What One Face of Uracil-DNA Glycosylase Asks of an Antibody

Which surface does the antibody cover? It sits on a patch of Uracil-DNA glycosylase, a bacterial (Bacillota) protein whose sequence here may be one domain of the whole. The patch combines a greasy area, an acidic spot and a run of lysines. Every structure and every outcome described here is a computer prediction, not a laboratory measurement.

Target sequence: MRSKTERVICGTCQYWTGTRVPCFDNKGVPKVDIIDDFGQCENINSKFIDKKRKNENKCKYHSKWTELL
Starting antibody, heavy then light variable domain: VH: EVQLVESGGALVQPGRSLRLSCAASGFTFSDNTMHWVRQAPGKGLEWVSGISGSGKITGYADSVKGRFTISRDNAKNSLYLQVNSLRAEDTALYYCVKVQYLDDDESGDASVFDYWGQGTLVTVSS VL: DIVMTQFPLSLPVTPGEPASISCRSSQSLLTGFGDNMLDWYLQKPGQSPQLLIYLASNRFSGVPDRFSGSGSGTDFTLKISRVEAEDVGVYYCMQDLRLRTFGQGTRLEIK

Backbone model:
């Protein structure tokens, strides 16, 4: 799945362990290709810590993945 | 009923080590993130460390990084804090703390400190 | 680490009068979902801390409505509309956006 880097989902979260790749679209706009459907949440403050999370799931403790900054 | 009982605090010289323990009961220990919070005598609260239910994810305050190690044994329902290279500023009552989750929604809950043990006293003095 | 700074550190109050405690963070606590990741705790003499307010403005169950929280981003306020003798203790703000950090505490005393 290709997503905007500003989208607030597990797939753009620093603490989500699924495979994803920073990229650019054909107009040079930054995007992210989210490869895995599921990953683990590693945010110690989140209720979802240690849980398997779908890439489009939301989390109150979202922190933007540093590779997208 | 949630119960948290700390032990292992002692009077020690600077540079020594201690292992603090917390016995937990009244909840599914392995499903719960656990924390250590300390309070120096007559001073404010300081978060020290946290550990996920699986034990795989840990966090530390900058003041204790590299010296303190949090761990847990889920078979024994026990939380630990290994405190190394102790300094006078580590003198405090050390609390074992469990979070509570509030505002159950699809985005998750707020995580707050709601269950505290009695604390175990560490005194570091020459 | 996110630094939390409280003002004032000592707050003598006449019973029945209002009280206001400020908390400032070194960086914004506002998430992309519009939540401010800030809680308020009270530690009464000889007791463990107890939760008053979570997510900047939500009263925890059983907390009297004379307590209210407000603010967003970096500046937060706890207000007590009419201080009672049982409100004596040390008030802490705490952020949990990134790990957890307490403010240094505000001691509320009856004068």
């Amino acid at each position: 799945m290709r997503s905007k880097t500003e989208r607030v989902i597990c797939g753009t979260c620093q603490y989500w362990t699924g495979t994803r790749v920073p990229c650019f679209d054909n107009k040079g706009v930054p995007k992210v290709d989210i490869i895995d459907d599921f990953g683990q949440c590693e945010n110690i403050n989140s209720k979802f810590i240690d849980k398997k999370r779908k890439n489009e799931n939301k989390c109150k403790y979202h922190s933007k993945w540093t590779e997208l900054l | 009923e949630v119960q948290l009982v700390e032990s292992g605090g002692a009077l020690v010289q600077p540079g020594r080590s201690l292992r603090l323990s917390c016995a937990a009961s009244g909840f599914t220990f392995s499903d719960n993130t656990m924390h250590w919070v300390r309070q120096a005598p007559g001073k404010g609260l300081e978060w020290v460390s946290g550990i996920s239910g699986s034990g795989k994810i840990t966090g530390y305050a900058d003041s204790v990084k590299g010296r303190f190690t949090i761990s847990r044994d889920n078979a024994k329902n026990s939380l630990y804090l290994q405190v190394n290279s102790l300094r006078a500023e580590d003198t405090a009552l050390y609390y074992c703390v469990k979070v509570q989750y509030l505002d159950d929604d699809e985005s998750g809950d707020a995580s707050v400190f709601d269950y505290w043990g009695q604390g175990t006293l560490v005194t570091v003095s020459s | 680490d996110i630094v939390m700074t409280q003002f004032p550190l000592s707050l003598p109050v006449t019973p029945g009068e209002p009280a206001s405690i400020s908390c400032r963070s070194s960086q914004s606590l506002l998430t992309g979902f519009g939540d401010n990741m800030l809680d308020w705790y009270l530690q009464k003499p000889g007791q463990s801390p107890q939760l008053l307010i979570y997510l900047a403005s939500n009263r925890f169950s059983g907390v009297p409505d004379r307590f209210s929280g407000s603010g967003s981003g970096t500046d937060f306020t706890l207000k007590i509309s009419r201080v009672e003798a049982e409100d004596v203790g040390v008030y802490y703000c705490m952020q949990d956006l990134r790990l957890r950090t307490f403010g240094q505490g505000t001691r509320l005393e009856i004068k």

Where does the starting antibody touch? Residues are counted sequentially along each chain. Heavy T33, S52 and I57 lie against the target's I44 and I49, with I57 also reaching E42. Heavy S52, G53 and S54 hydrogen-bond to the target's D50. In the third heavy loop, Y101 packs on K47, D104 and D109 form salt bridges with K47, D105 forms one with K60, and S107 and S111 bond to K60 and Y61. On the light chain, F33 packs on V8, K58 and C59, D35 pairs with K60, M37 packs on Y61, and D96, L99 and R100 hold N45.

What happens with heavy S107F + heavy G108E + light F33V? Heavy S107 shares a backbone-to-backbone hydrogen bond with the target's K60, heavy G108 only grazes F48 and K60, and light F33 packs on V8, K58 and C59.

Prediction: affinity decreases, so the starting antibody remains the best design so far. The model cannot place the new side chains reliably, so the contacts offer no dependable reason.

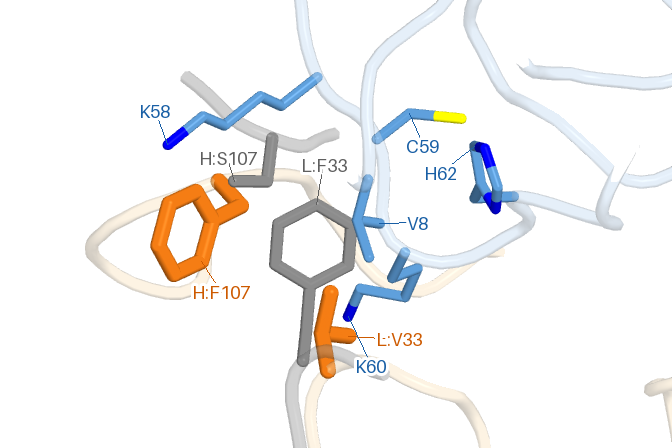
Close-up of light F33V and heavy S107F, with old side chains gray, new ones orange, and the target's V8, K58, C59, K60 and H62 blue. Here and below, any dashes link polar atoms that lie close in one sampled model; only those that persist from model to model count as bonds in the text.

What if the edits are heavy G53P + heavy S107T + light F33Y? Heavy G53 bonds to D50 through its backbone; the other two residues have the contacts just described.

Prediction: affinity increases, and all three edits are carried forward. Light Y33 keeps the packing of F33 and adds a hydrogen bond to the backbone of V8. Heavy T107 keeps its backbone bond and now packs on C59 and K60, while P53 trades its bond to D50 for packing on I49. Heavy E106 also gains a salt bridge with K58. A likely factor is tyrosine's mix of aromatic ring and polar hydroxyl, though the edits are not separated.

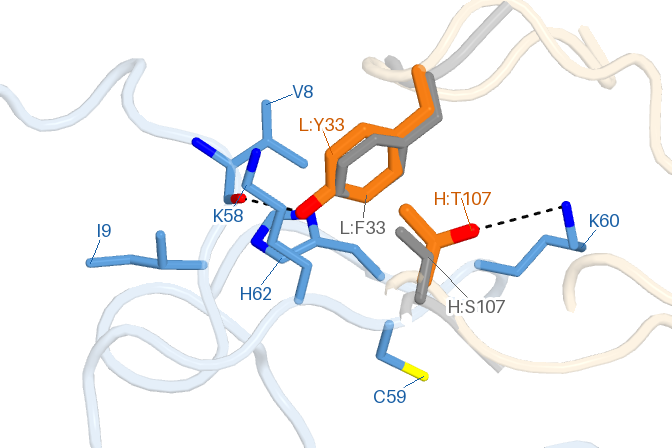
Close-up of light F33Y and heavy S107T, with the target's V8, I9, K58, C59, K60 and H62.

Does heavy T33V + light L30V change the picture? Heavy T33, in the first heavy loop, makes only slight contact with I44 and I49. Light L30 has no steady contact with the target.

Prediction: this step is expected to enhance affinity, and both edits join the best design so far. Heavy V33 now packs on I44, while light V30 still touches nothing steadily. The gain probably reflects a nonpolar side chain meeting a nonpolar isoleucine, but a contribution from L30V cannot be excluded.

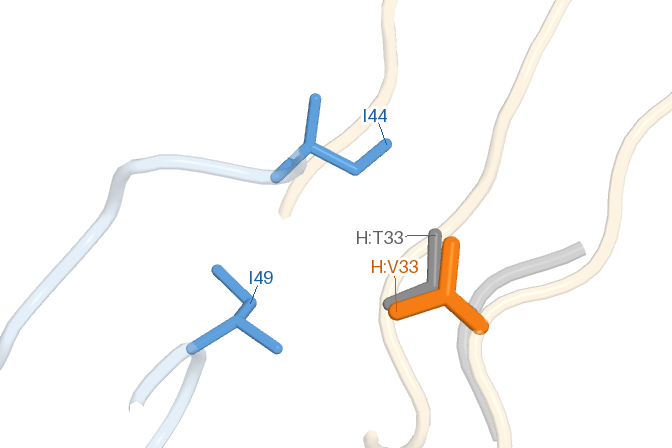
Close-up of heavy T33V, with the target's I44 and I49.

How does heavy S54Y + heavy Y101G + heavy D109T fare? Heavy S54 makes two kinds of hydrogen bond to D50, one from its backbone and one from its side chain. Heavy Y101 packs on K47, and D109 both packs on K47 and forms a salt bridge with it.

Prediction: affinity decreases by a large margin, and the edits are dropped. Y54 keeps the backbone bond and packs on D50, T109 keeps only packing, and G101 has no steady contact. Glycine has no side chain with which to cover K47, which may account for part of the loss.

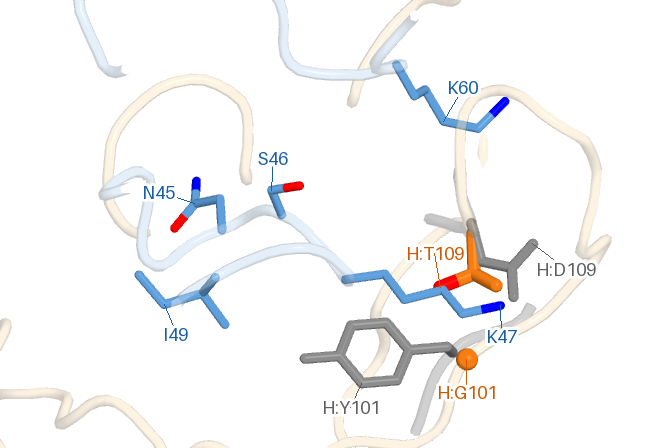
Close-up of heavy D109T and heavy Y101G, with the target's N45, S46, K47, I49 and K60.

What follows from heavy P53K + light Y33V + light L99N? Heavy P53 packs on I49, light Y33 packs on V8, K58 and C59 and bonds to the backbone of V8, and light L99 bonds to N45 through its own backbone.

Prediction: a large drop in affinity, leaving the best design so far as it was. None of the three new side chains gets a trustworthy position in the model, so the cause stays open.

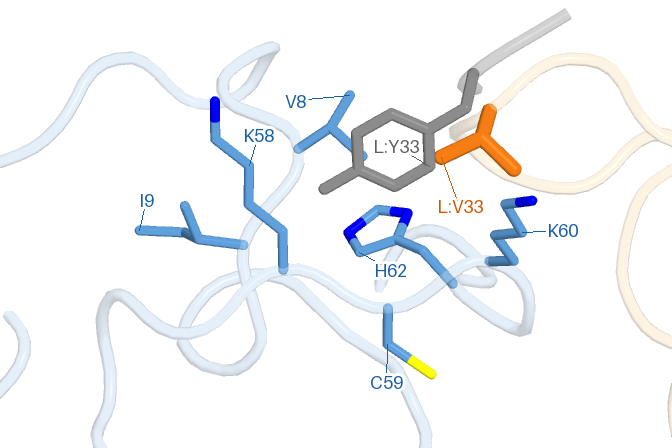
Close-up of light Y33V, with the target's V8, I9, K58, C59, K60 and H62.

What does heavy E106K + heavy G108S do? Heavy E106 forms a salt bridge with K58; heavy G108 lightly brushes F48 and K60.

Prediction: the step is expected to reduce affinity, and neither edit is kept. S108 gains packing on K60, but K106 has only faint contact with K47 and F48, and light M37 and D96 lose some packing. Placing a positive charge among the target's lysines is a plausible reason, since like charges repel.

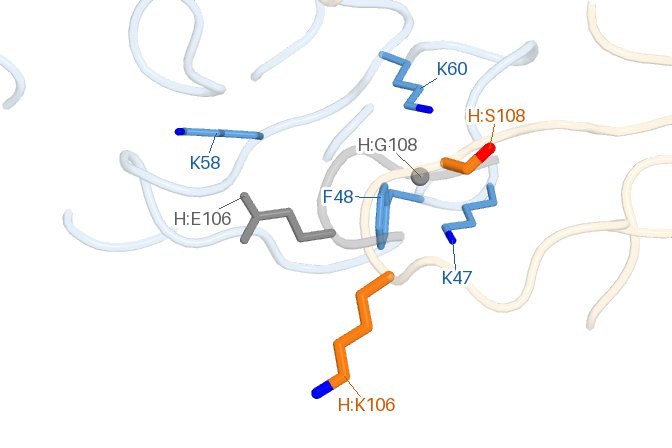
Close-up of heavy G108S and heavy E106K, with the target's K47, F48, K58 and K60.

And heavy A110D + light Y33M + light R98W? Heavy A110 makes slight contact with K60 and Y61, light Y33 has its packing and its bond to V8, and light R98 skims Y15 and N45.

Prediction: affinity falls steeply, and the best design so far stands. D110 bonds to Y61, W98 packs on Y15, and M33 packs on V8 and K60 but loses the hydrogen bond. The salt bridge between heavy E106 and K58 also disappears. With contacts both won and lost, the model does not explain the size of the fall.

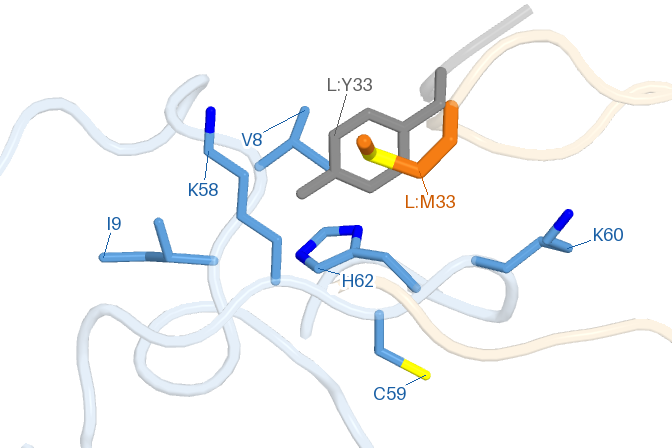
Close-up of light Y33M, with the target's V8, I9, K58, C59, K60 and H62.

Is there a change with heavy V33M + heavy T58R? Heavy V33 packs on I44, and T58 makes marginal contact with the same residue.

Prediction: affinity decreases strongly, so V33 and T58 stay. M33 reaches both I44 and I49, while R58 touches I44 no more firmly than T58 did. Elsewhere, light R100 loses its hydrogen bond to N45. The contacts near the edits do not account for so large a loss.

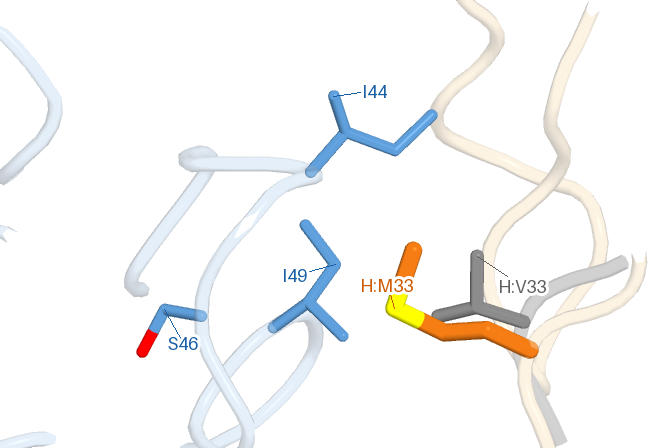
Close-up of heavy V33M, with the target's I44, S46 and I49.

What about heavy D109G + light D96N + light R98G? Heavy D109 packs on K47 and forms a salt bridge with it. Light D96 bonds to N45 through its backbone and also bonds to and packs on Y61. Light R98 has only light contact with Y15 and N45.

Prediction: affinity increases, and all three edits enter the best design so far. G109 barely meets the target, N96 keeps just the backbone bond to N45, and G98 gains one of its own as light L99 loses its. Heavy Y101 adds packing on S46, and S111 on Y61. Heavy D104 still pairs with K47, which may be why the charge at 109 can be spared.

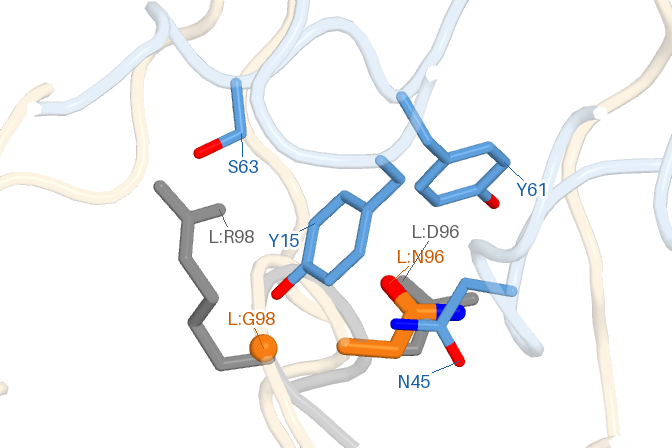
Close-up of light D96N and light R98G, with the target's Y15, N45, Y61 and S63.

Where does heavy S54N + heavy S111P + light N96F lead? Heavy S54 holds D50 by backbone and side chain, heavy S111 bonds to Y61 through its backbone and packs on it, and light N96 bonds to N45 through its backbone.

Prediction: affinity decreases, and the edits are set aside. N54 keeps both bonds and adds packing on D50, and F96 adds packing on N45, but P111 keeps only its packing. The salt bridges from heavy E106 to K58 and light D35 to K60 are lost too. Lost charge pairing is a possible cause, though no single edit can be blamed.

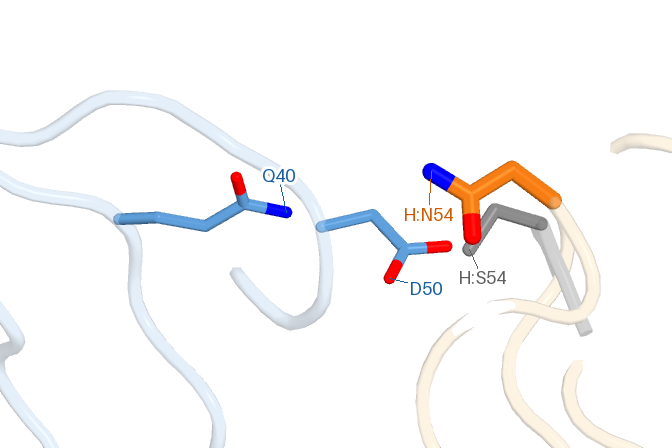
Close-up of heavy S54N, with the target's Q40 and D50.

Can heavy S52G + heavy T107N + light N96A be told apart from what came before? Heavy S52 packs on I49 and bonds to D50, heavy T107 packs on C59 and K60 and shares a backbone bond with K60, and light N96 makes its backbone bond to N45.

Prediction: affinity is essentially unchanged, and the best design so far is retained. G52 barely touches its old partners, and N107 packs on K58 instead. The backbone bonds at heavy 107 and light 96 survive, which may help to hold affinity steady.

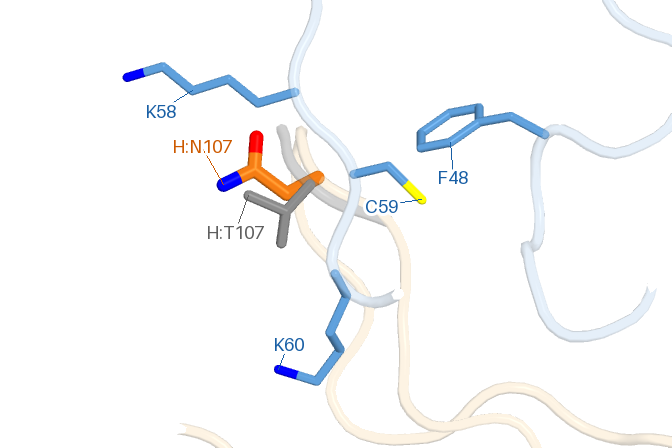
Close-up of heavy T107N, with the target's F48, K58, C59 and K60.

What does heavy G50S + light Y33E bring? Heavy G50 lies close to I44 with little contact. Light Y33 packs on V8, K58, C59 and K60 and bonds to the backbone of V8.

Prediction: affinity stays about level, and neither edit is adopted. E33 packs only on V8, and the heavy E106 salt bridge with K58 is lost. In exchange, S50 and heavy I57 pack on I44, and light N96 packs on Y61. These gains may offset the losses.

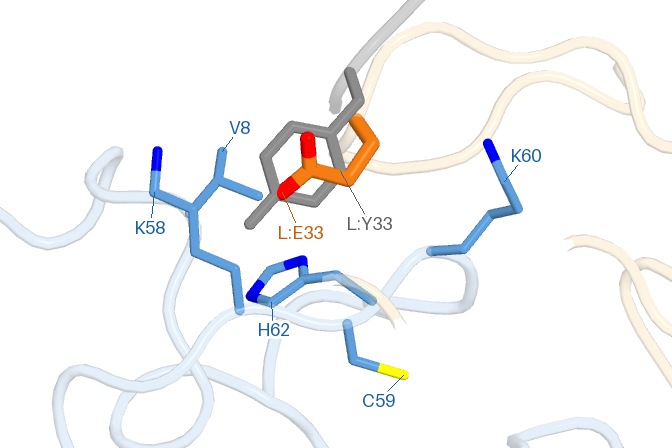
Close-up of light Y33E, with the target's V8, K58, C59, K60 and H62.

And if light Y33E comes with heavy P53L + heavy G59Q? Heavy P53 packs on I49, heavy G59 makes slight contact with I44, and light Y33 is as before.

Prediction: affinity decreases, and the best design so far holds. L53 swaps its packing on I49 for a backbone bond to D50, Q59 packs on I44, and E33 again packs only on V8. Since Y33E caused no clear change alongside G50S, suspicion shifts to the heavy-chain edits, perhaps through the lost nonpolar contact with I49.

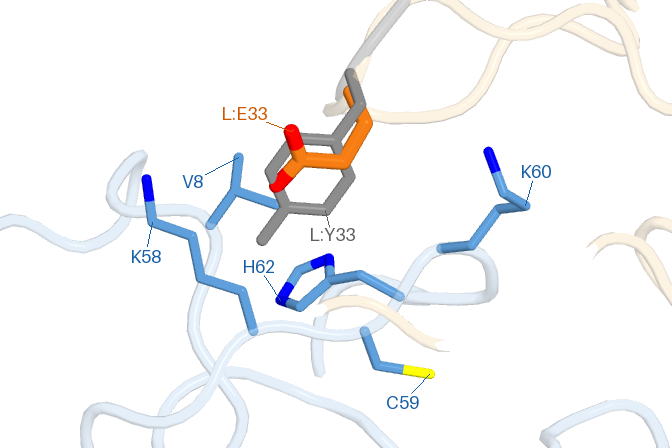
Close-up of light Y33E, made alongside heavy P53L and G59Q, with the target's V8, K58, C59, K60 and H62.

What comes of heavy G108P + light N96R + light L97F? Heavy G108 brushes K47, F48 and K60, light N96 has its backbone bond to N45, and light L97 grazes N45.

Prediction: a large loss of affinity, and none of the edits is carried on. R96 keeps the backbone bond, F97 makes only glancing contacts, and P108 has no steady one. Heavy D103 replaces D104 as the partner of K47, and E106 loses K58. The added positive charge of R96 near a lysine-rich surface may contribute, but the edits are not separated.

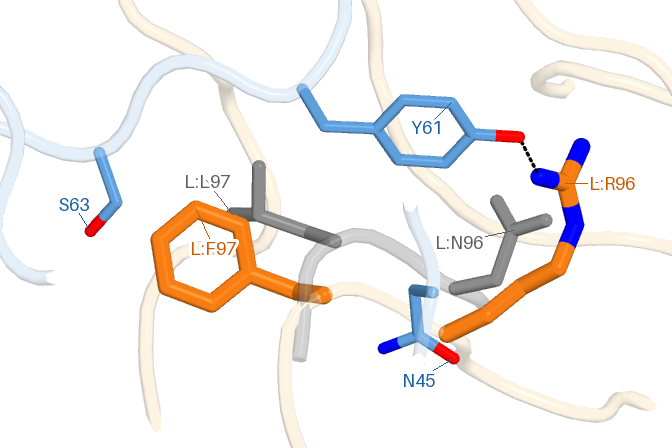
Close-up of light N96R and light L97F, with the target's N45, Y61 and S63.

How does heavy I57G + light G32S + light L97S compare? Heavy I57 packs on E42 and I49, light G32 hardly meets V8, and light L97 has faint contact with N45.

Prediction: the step is expected to reduce affinity, and the best design so far is unchanged. S32 packs on V8 and S97 is no closer than L97 was, while G57 makes only weak contact with I44 and D50. Losing isoleucine's nonpolar side chain is the likeliest cost.

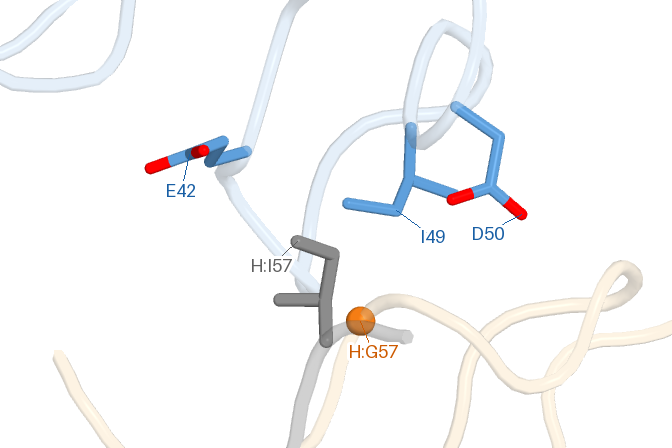
Close-up of heavy I57G, with the target's E42, I49 and D50.

Which design is the overall best? It is the one carrying heavy T33V + G53P + S107T + D109G and light L30V + F33Y + D96N + R98G, with a predicted affinity far above the starting antibody's.

Overall best design, heavy then light variable domain: VH: EVQLVESGGALVQPGRSLRLSCAASGFTFSDNVMHWVRQAPGKGLEWVSGISPSGKITGYADSVKGRFTISRDNAKNSLYLQVNSLRAEDTALYYCVKVQYLDDDETGGASVFDYWGQGTLVTVSS VL: DIVMTQFPLSLPVTPGEPASISCRSSQSLVTGYGDNMLDWYLQKPGQSPQLLIYLASNRFSGVPDRFSGSGSGTDFTLKISRVEAEDVGVYYCMQNLGLRTFGQGTRLEIK

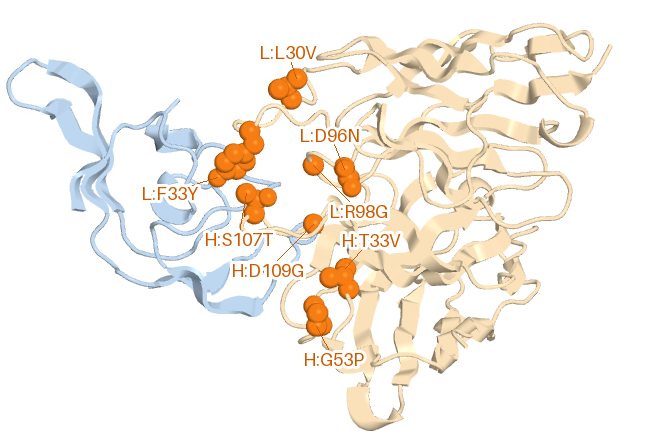
The whole complex, target pale blue and antibody pale orange, with the side chains that differ from the start as orange spheres.

What, then, does this target want from a binder? The predictions favor compact nonpolar side chains at heavy 33, 53 and 57, facing the target's I44 and I49: valine, proline and isoleucine. Heavy S54 suits D50, while S52 looks less critical. Against the lysines, they favor an aromatic residue at heavy 101 and an acid at heavy 104, both on K47, and light D35 on K60. Heavy E106 can pair with K58, but steps that lose this bridge do not always lose affinity. Heavy 109 needs no acid in the best design. Heavy T107 and S111 hold K60 and Y61, largely through their backbones. On the light chain, tyrosine at 33 suits the V8 and C59 area, though glutamate once costs nothing clear. Small residues at 96 and 98 serve well, since backbone bonds reach N45. The predictions advise against new positive charges near the lysines and against glycine at heavy 57 or 101, with the caution that these edits were always tested in company.